# Minibinder mutants against RNA polymerase subunit sigma

The target was RNA polymerase subunit sigma from Bacillota.

Target sequence: MKLVDDDKIIELFFERSEQGIRELDRKYGKTCYALSYNILNNRQDAEECVNDAYLGAWNAIPPTKPKPLLSYIVKIVRNISLKTYWAKKATKRGGLYTVALEEIEACIADSKNVEDEMEVKELARTIEKFLDTMTPENRVIFMRRYWFSDSYKDIAEFVGLSEKSVSVRLSRIRQKMKQYLIEREVFA

Starting binder sequence: NFEDMSEEERERDRRQERALVRLFPAMKRLISLLKYLKAQGLYGSPEGQRAIERLKFVMRAIAGVL

A model of the two together, with the target as the first chain:
């Protein structure tokens, strides 16, 4: 009926009551699912990641007392979803950006404006080729920042760098991308 | 060289970064919408056509920001 307060949900977890998971899902399940789906673009994978996040919270609470609870669970969902995304890319083919560009081509192939289709396809191909020139670490930094909207703090923690180093690398990557596009006459 | 950038160059760099942080996720969301509409047989619908036009706009904007 009514949604319970976050403190009550945490109390249920401390009591080892599985009702805590049901209340967590009732209150925040749609938010968690939407976050995971935005990363994975797959309903079944997103549902699985959200369930895995609930198990993670169950194992960490107690003794953890998160404040706020939403930020805590969202962080777990995001981390599991990104791990799932990277794992699927590693087992299917090369880099993360290749799948994104194939999706763009599929969308554009049904366009009725041939000139617009060619311009967008050429930009997508040029970006893909540019990403191929990068080190794996710089590709991860770029994709996490721009494709997945990760914060500098989270990226820095993931790759073992300072936030300043991440910012400097992203700036250098953008400068190289601009030069790469100019040399190929993609933008005039 | 990043350390030698003028204040104007640094401000342009910050504007570029902020724009791309918004544009790439918009592109991703439009791709996801189009995949959904295609699966529902609605690719040729008004919603599908608007999403295609917005995707083209966003991709041109990405190129223009760089």
């Amino acid at each position: 009926m009514k949604l319970v307060d976050d403190d009550k949900i945490i109390e249920l977890f401390f009591e080892r009551s599985e009702q805590g998971i049901r209340e967590l899902d009732r209150k925040y399940g749609k938010t968690c699912y939407a976050l995971s789906y935005n990363i994975l673009n797959n309903r079944q994978d997103a549902e699985e990641c959200v369930n895995d996040a609930y198990l993670g919270a169950w194992n960490a609470i107690p003794p953890t007392k998160p404040k706020p609870l939403l930020s805590y669970i969202v962080k777990i969902v995001r981390n599991i979803s990104l791990k799932t995304y990277w794992a699927k890319k590693a087992t299917k083919r090369g880099g993360l950006y290749t799948v994104a560009l194939e999706e763009i081509e599929a969308c554009i192939a049904d366009s009725k404006n041939v000139e617009d289709e060619m311009e967008v396809k050429e930009l997508a191909r040029t970006i893909e080729k540019f990403l191929d020139t990068m080190t794996p670490e710089n590709r991860v930094i770029f994709m996490r920042r721009y494709w997945f909207s990760d914060s500098y703090k989270d990226i820095a923690e993931f790759v073992g760098l300072s936030e300043k180093s991440v910012s400097v690398r992203l700036s250098r990557i953008r400068q190289k991308m601009k030069q790469y596009l100019i040399e190929r006459e993609v933008f005039a | 060289n990043f350390e030698d950038m003028s204040e104007e160059e640094r401000e342009r760099d910050r504007r570029q970064e902020r724009a791309l942080v918004r544009l790439f996720p918009a592109m991703k969301r439009l791709i996801s919408l189009l995949k959904y509409l295609k699966a529902q047989g609605l690719y040729g619908s008004p919603e599908g056509q608007r999403a295609i036009e917005r995707l083209k706009f966003v991709m041109r904007a990405i190129a223009g920001v760089l």

All structures and effects on binding were predicted computationally, and none was measured.

## 1. Lys28Glu

Lys28Glu reversed a charge in the binder's first helix, where the lysine lay against target Trp147. Our model estimated that the mutation diminished binding, and the parent sequence was kept.

The mutant could not be placed reliably on the target, so its contacts were unknown. Lysine can lay its long chain and positive tip over an aromatic ring, and the shorter, negative glutamate was probably a poorer partner for tryptophan.

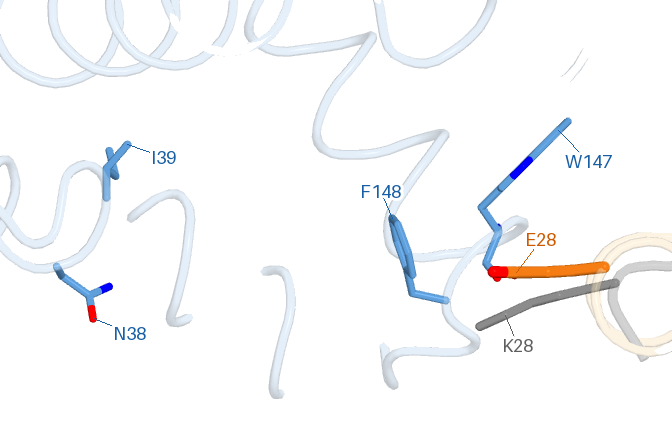
Lys28Glu, with the old side chain in gray, the new one in orange, and target Asn38, Ile39, Trp147 and Phe148 in blue. Dashes in these pictures mark polar contacts in a single prediction; only those that persist from model to model count as bonds in the text.

## 2. Phe24Leu

Phe24Leu replaced a first-helix ring that nestled among target Phe142, Tyr146 and Trp147. Against the target, the Leu24 form was predicted to perform worse than the parent sequence, and it was dropped.

No dependable bound structure emerged. Leucine is hydrophobic too, so the result suggested that this aromatic cluster needed the size or flat face of a ring.

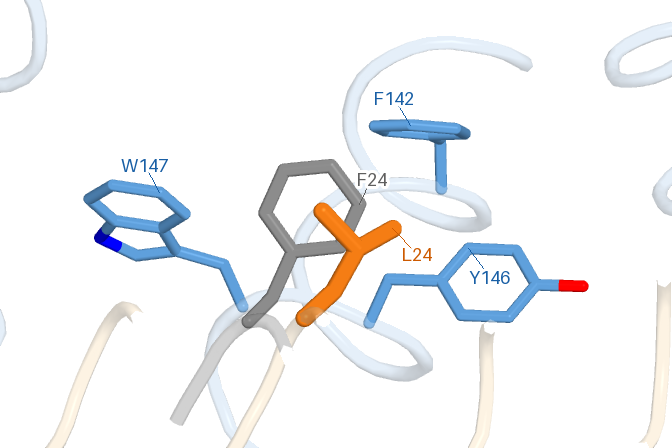
Phe24Leu with target Phe142, Tyr146 and Trp147.

## 3. Glu17Trp

Glu17Trp put a bulky ring in the first helix, where the glutamate formed a salt bridge with target Arg145, hydrogen-bonded to Tyr152 and touched Tyr146. With this mutation, the binder was expected to bind far worse than the parent sequence, which was retained.

The model left the mutant's position uncertain. Tryptophan could not replace the charge pairing with the arginine, and it may also have crowded this polar site.

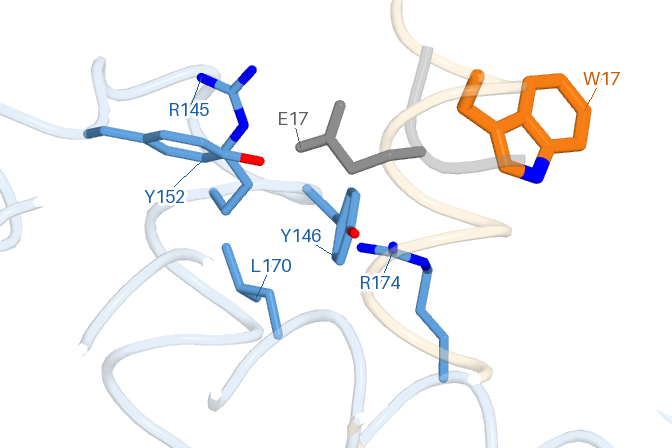
Glu17Trp laid onto the parent's pose, with target Arg145, Tyr146, Tyr152 and Arg174.

## 4. Arg29Gly

Arg29Gly removed a first-helix side chain that had no lasting contact with the target. Relative to the parent sequence, the mutation did not appreciably alter the predicted association, and it was not adopted.

Gly29 also stayed out of the interface. Glycine tends to destabilize helices, but any such cost was apparently too small to register here.

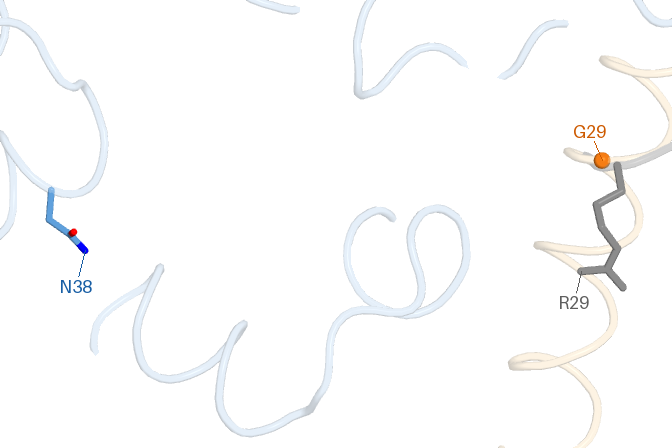
Arg29Gly with target Asn38.

## 5. Ala19Leu

Ala19Leu enlarged a first-helix residue that did not engage the target. Judged against the parent sequence, it conferred essentially no change in modelled binding, so Ala19 stayed.

The leucine found no partner either, which probably explained the result. Elsewhere, binder Arg60 met target Phe187 and binder Leu66 met target Lys178, while binder Phe24 lost its contact with target Trp147.

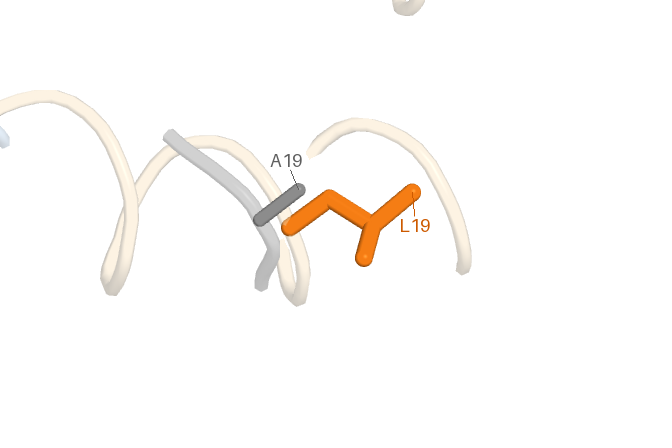
Ala19Leu, with no target residue near enough to be drawn.

## 6. Glu17Asp

Glu17Asp shortened by one carbon the first-helix acid that contacted target Arg145, Tyr146 and Tyr152. Our model estimated that the mutation boosted binding, and this mutant became the parent sequence.

Asp17 formed salt bridges with both target Arg145 and Arg174, hydrogen-bonded to both tyrosines and rested against Tyr152. The shorter chain seemed to hold the carboxylate where both arginines could share it. Farther away, binder Leu66 traded its contact with target Leu181 for packing and a backbone hydrogen bond with Lys178, and binder Glu53 came near the like charge of target Asp116.

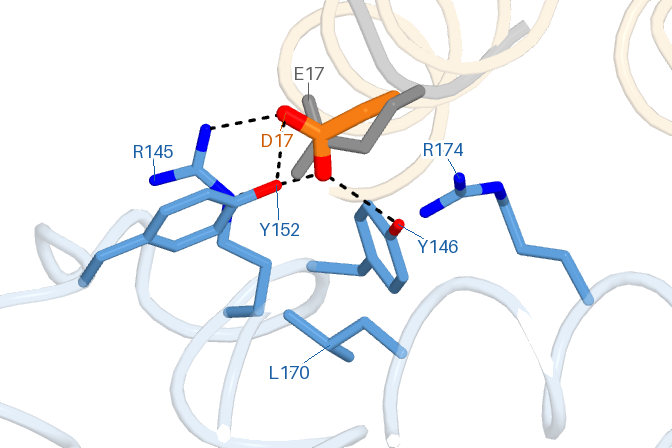
Glu17Asp with target Arg145, Tyr146, Tyr152 and Arg174.

## 7. Asp17Leu

Asp17Leu substituted a nonpolar side chain for the aspartate that linked target Arg145, Arg174, Tyr146 and Tyr152. The Leu17 form was predicted to perform far worse against the target than the parent sequence, and Asp17 was kept.

The model could not settle on a binding arrangement. Leucine branches like aspartate, but its side chain forms neither salt bridges nor hydrogen bonds. Together with the tryptophan mutant, this pointed to a need for negative charge at position 17.

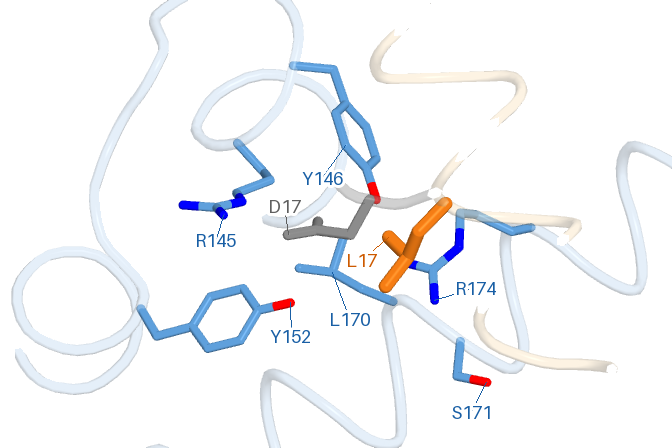
Asp17Leu laid onto the parent's pose, with target Arg145, Tyr146, Tyr152 and Arg174.

## 8. Gly64Arg

Gly64Arg added a long, charged side chain late in the second helix, where the glycine only grazed target Phe187. With this mutation, the binder was expected to bind about as well as the parent sequence, which stayed unchanged.

Arg64 made no persistent contact with the target. It presumably extended into solvent, where a charge is easily tolerated but adds little.

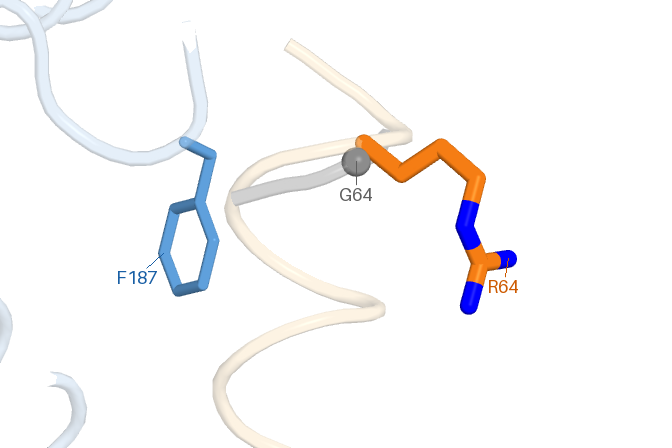
Gly64Arg with target Phe187.

## 9. Leu66Glu

Leu66Glu changed the binder's last residue, in the tail beyond the second helix. The leucine lay against target Met177, Lys178 and Phe187 and made a backbone hydrogen bond to Lys178. Relative to the parent sequence, the mutation weakened the computed association and was discarded.

Glu66 only brushed Lys178. Although their charges were complementary, no salt bridge formed, and the lost hydrophobic packing was the likely cost.

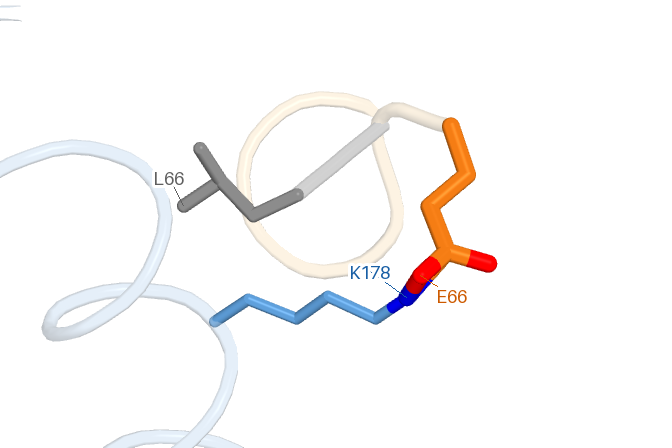
Leu66Glu with target Lys178, the old binder laid onto the new pose.

## 10. Lys38Leu

Lys38Leu replaced a first-helix lysine that hydrogen-bonded to the backbone of target Ala106. Judged against the parent sequence, it conferred diminished predicted binding and was not carried forward.

Leu38 scarcely reached Ala106, and binder Met59 lost its contact with target Ile104. Leucine has no amino group to offer a backbone carbonyl, so the missing hydrogen bond was a plausible cause.

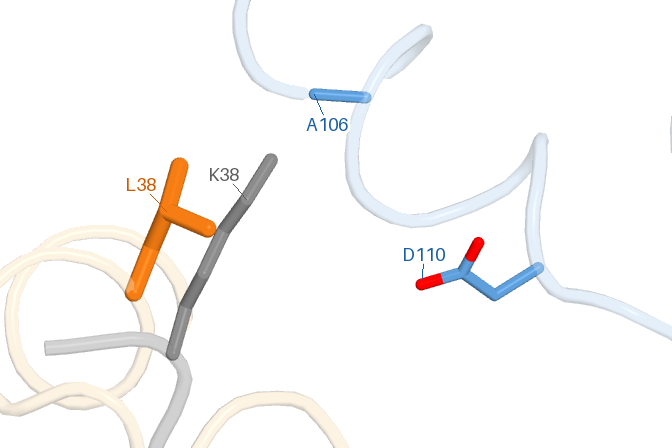
Lys38Leu with target Ala106 and Asp110.

## 11. Phe24Leu in the Asp17 background

Phe24Leu was made again, now in the parent sequence carrying Asp17, where the ring still touched target Phe142, Tyr146 and Trp147. Our model estimated that the mutation greatly diminished binding, and Phe24 remained.

Once more, the complex was too uncertain to assign contacts. The richer polar network around Asp17 apparently could not compensate for losing the aromatic ring.

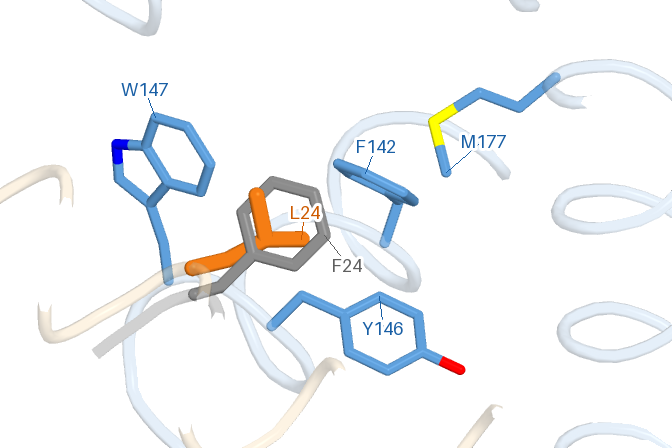
Phe24Leu with target Phe142, Tyr146, Trp147 and Met177.

## 12. Leu66Thr

Leu66Thr placed a smaller, polar residue at the binder's end, where leucine contacted target Met177, Lys178 and Phe187. Against the target, the Thr66 form performed worse than the parent sequence in the prediction, and it was set aside.

Threonine still leaned on Lys178 but lost the other two partners and the backbone hydrogen bond. Binder Ala63 also parted from target Leu123. As with glutamate, a polar residue seemed unable to cover this largely hydrophobic patch.

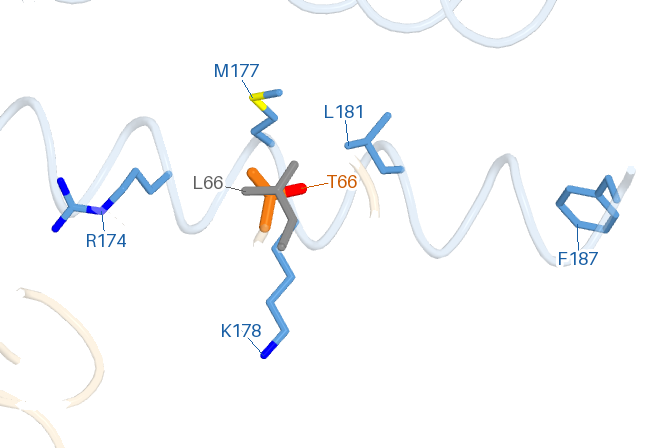
Leu66Thr with target Met177, Lys178, Leu181 and Phe187.

## 13. Tyr43Gly

Tyr43Gly removed a ring from the loop between the binder's helices. The tyrosine touched target Cys107 and Asp110 and hydrogen-bonded to the Cys107 backbone. With this mutation, binder and target were expected to associate about equally well, and the parent sequence was kept.

Gly43 had no stable partner, and binder Met59 and Ala63 lost target Ile104 and Leu123, respectively. New contacts may have offset these losses: binder Glu3 formed a salt bridge with target Lys164, while binder Lys38 and Ile52 settled against target Ala106 and Ile108, respectively.

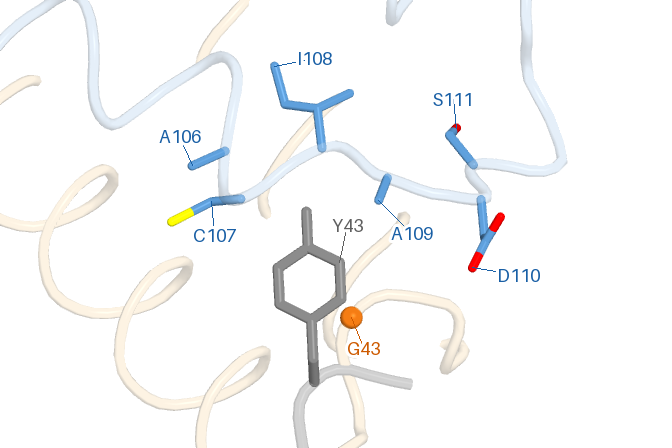
Tyr43Gly with the target stretch from Ala106 to Ser111.

## 14. Ser32Gln

Ser32Gln lengthened a first-helix residue that hydrogen-bonded to target Asn41. Relative to the parent sequence, the mutation left the modelled association about the same, and it was not taken up.

Gln32 lost the hydrogen bond and gained no regular contact in its place. The bond probably contributed little, as is common when water can satisfy the same groups.

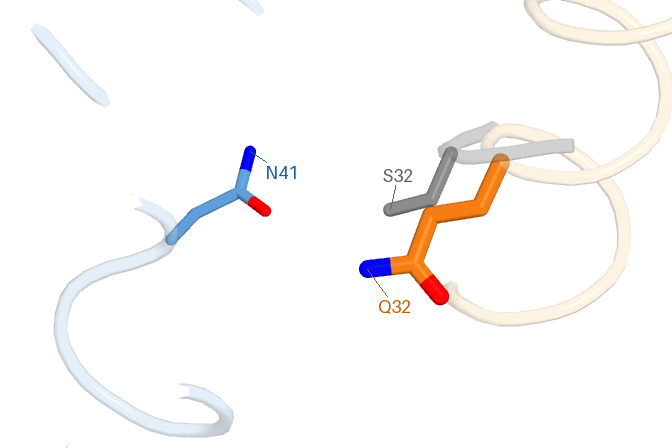
Ser32Gln with target Asn41.

## 15. Glu53Arg

Glu53Arg reversed a charge in the second helix, where the glutamate sat close to target Asp116. Judged against the parent sequence, it conferred improved predicted binding and was carried forward alongside Asp17.

Arg53 formed a salt bridge with Asp116, so the likely gain was turning repulsion into attraction. Binder Ile52 also gained contacts with target Asp116 and Glu117, and binder Tyr43 moved its hydrogen bond from the target's Cys107 backbone to Glu117. Packing was lost between binder Lys35 and target Glu103, and between binder Ala63 and target Leu123.

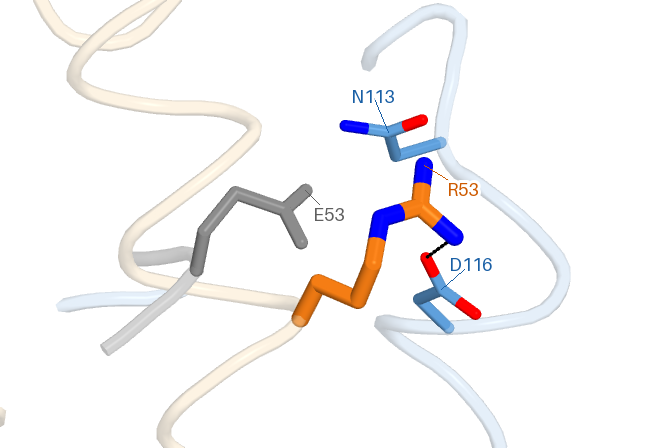
Glu53Arg with target Asn113 and Asp116.

## 16. Pro25Arg

Pro25Arg replaced a proline within the first helix that made only glancing contact with target Tyr146 and Ser149. Our model estimated that the mutation boosted binding over the parent sequence, and it was kept.

Arg25 merely skimmed Ser149, while binder Gln16 came to rest against target Arg174. The arginine's own contacts did not explain the gain. Proline disrupts helical hydrogen bonding, so removing it may have steadied the helix beside binder Phe24.

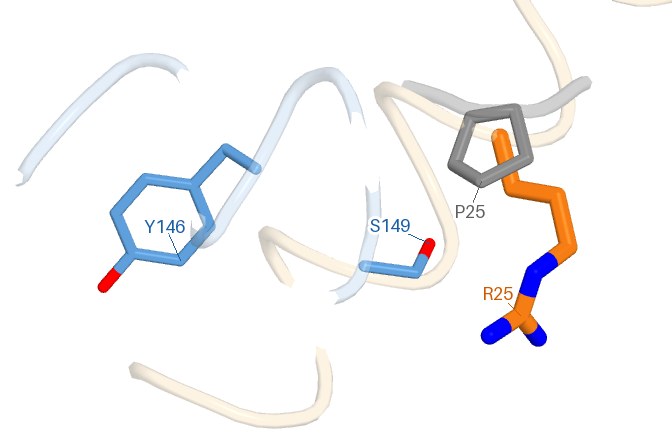
Pro25Arg with target Tyr146 and Ser149.

## Final design and target preferences

The best design carried Glu17Asp, Pro25Arg and Glu53Arg. It was predicted to bind far better than the starting sequence, and its interface was modelled with confidence.

Final binder sequence: NFEDMSEEERERDRRQDRALVRLFRAMKRLISLLKYLKAQGLYGSPEGQRAIRRLKFVMRAIAGVL

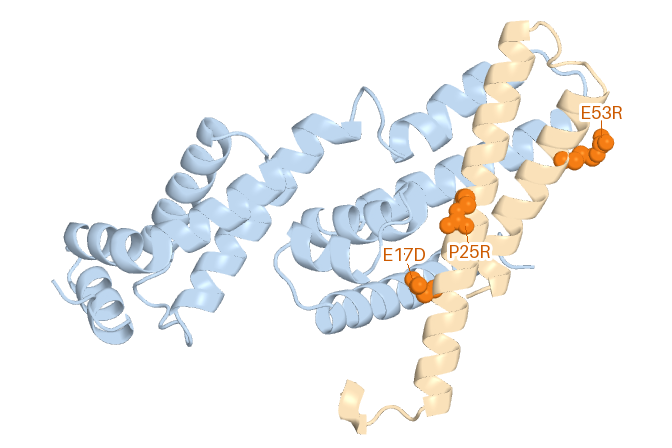
The whole final complex, with the target in pale blue, the binder in pale orange and the side chains that differ from the start as orange spheres.

The predictions favored two main anchors on the binder's first helix. Position 17 needed an acid, preferably aspartate, between target Arg145 and Arg174, and position 24 did better with phenylalanine than leucine against target Phe142, Tyr146 and Trp147. Support came from binder Lys28 on target Trp147, binder Lys38 at the backbone of target Ala106, and a hydrophobic binder Leu66 by target Met177 and Lys178.

The predictions also preferred arginine to proline at binder position 25, and to glutamate at position 53. In the final model, binder Lys56 rather than Arg53 formed the salt bridge with target Asp116, so removing the nearby acid may have mattered most. Binder positions 19, 29, 32, 43 and 64 each tolerated the one substitution tried. On this computed evidence, the things to avoid were hydrophobic residues at 17, loss of the ring at 24, proline at 25, acids at 28 or 53, loss of the hydrogen-bond donor at 38, and polar residues at 66.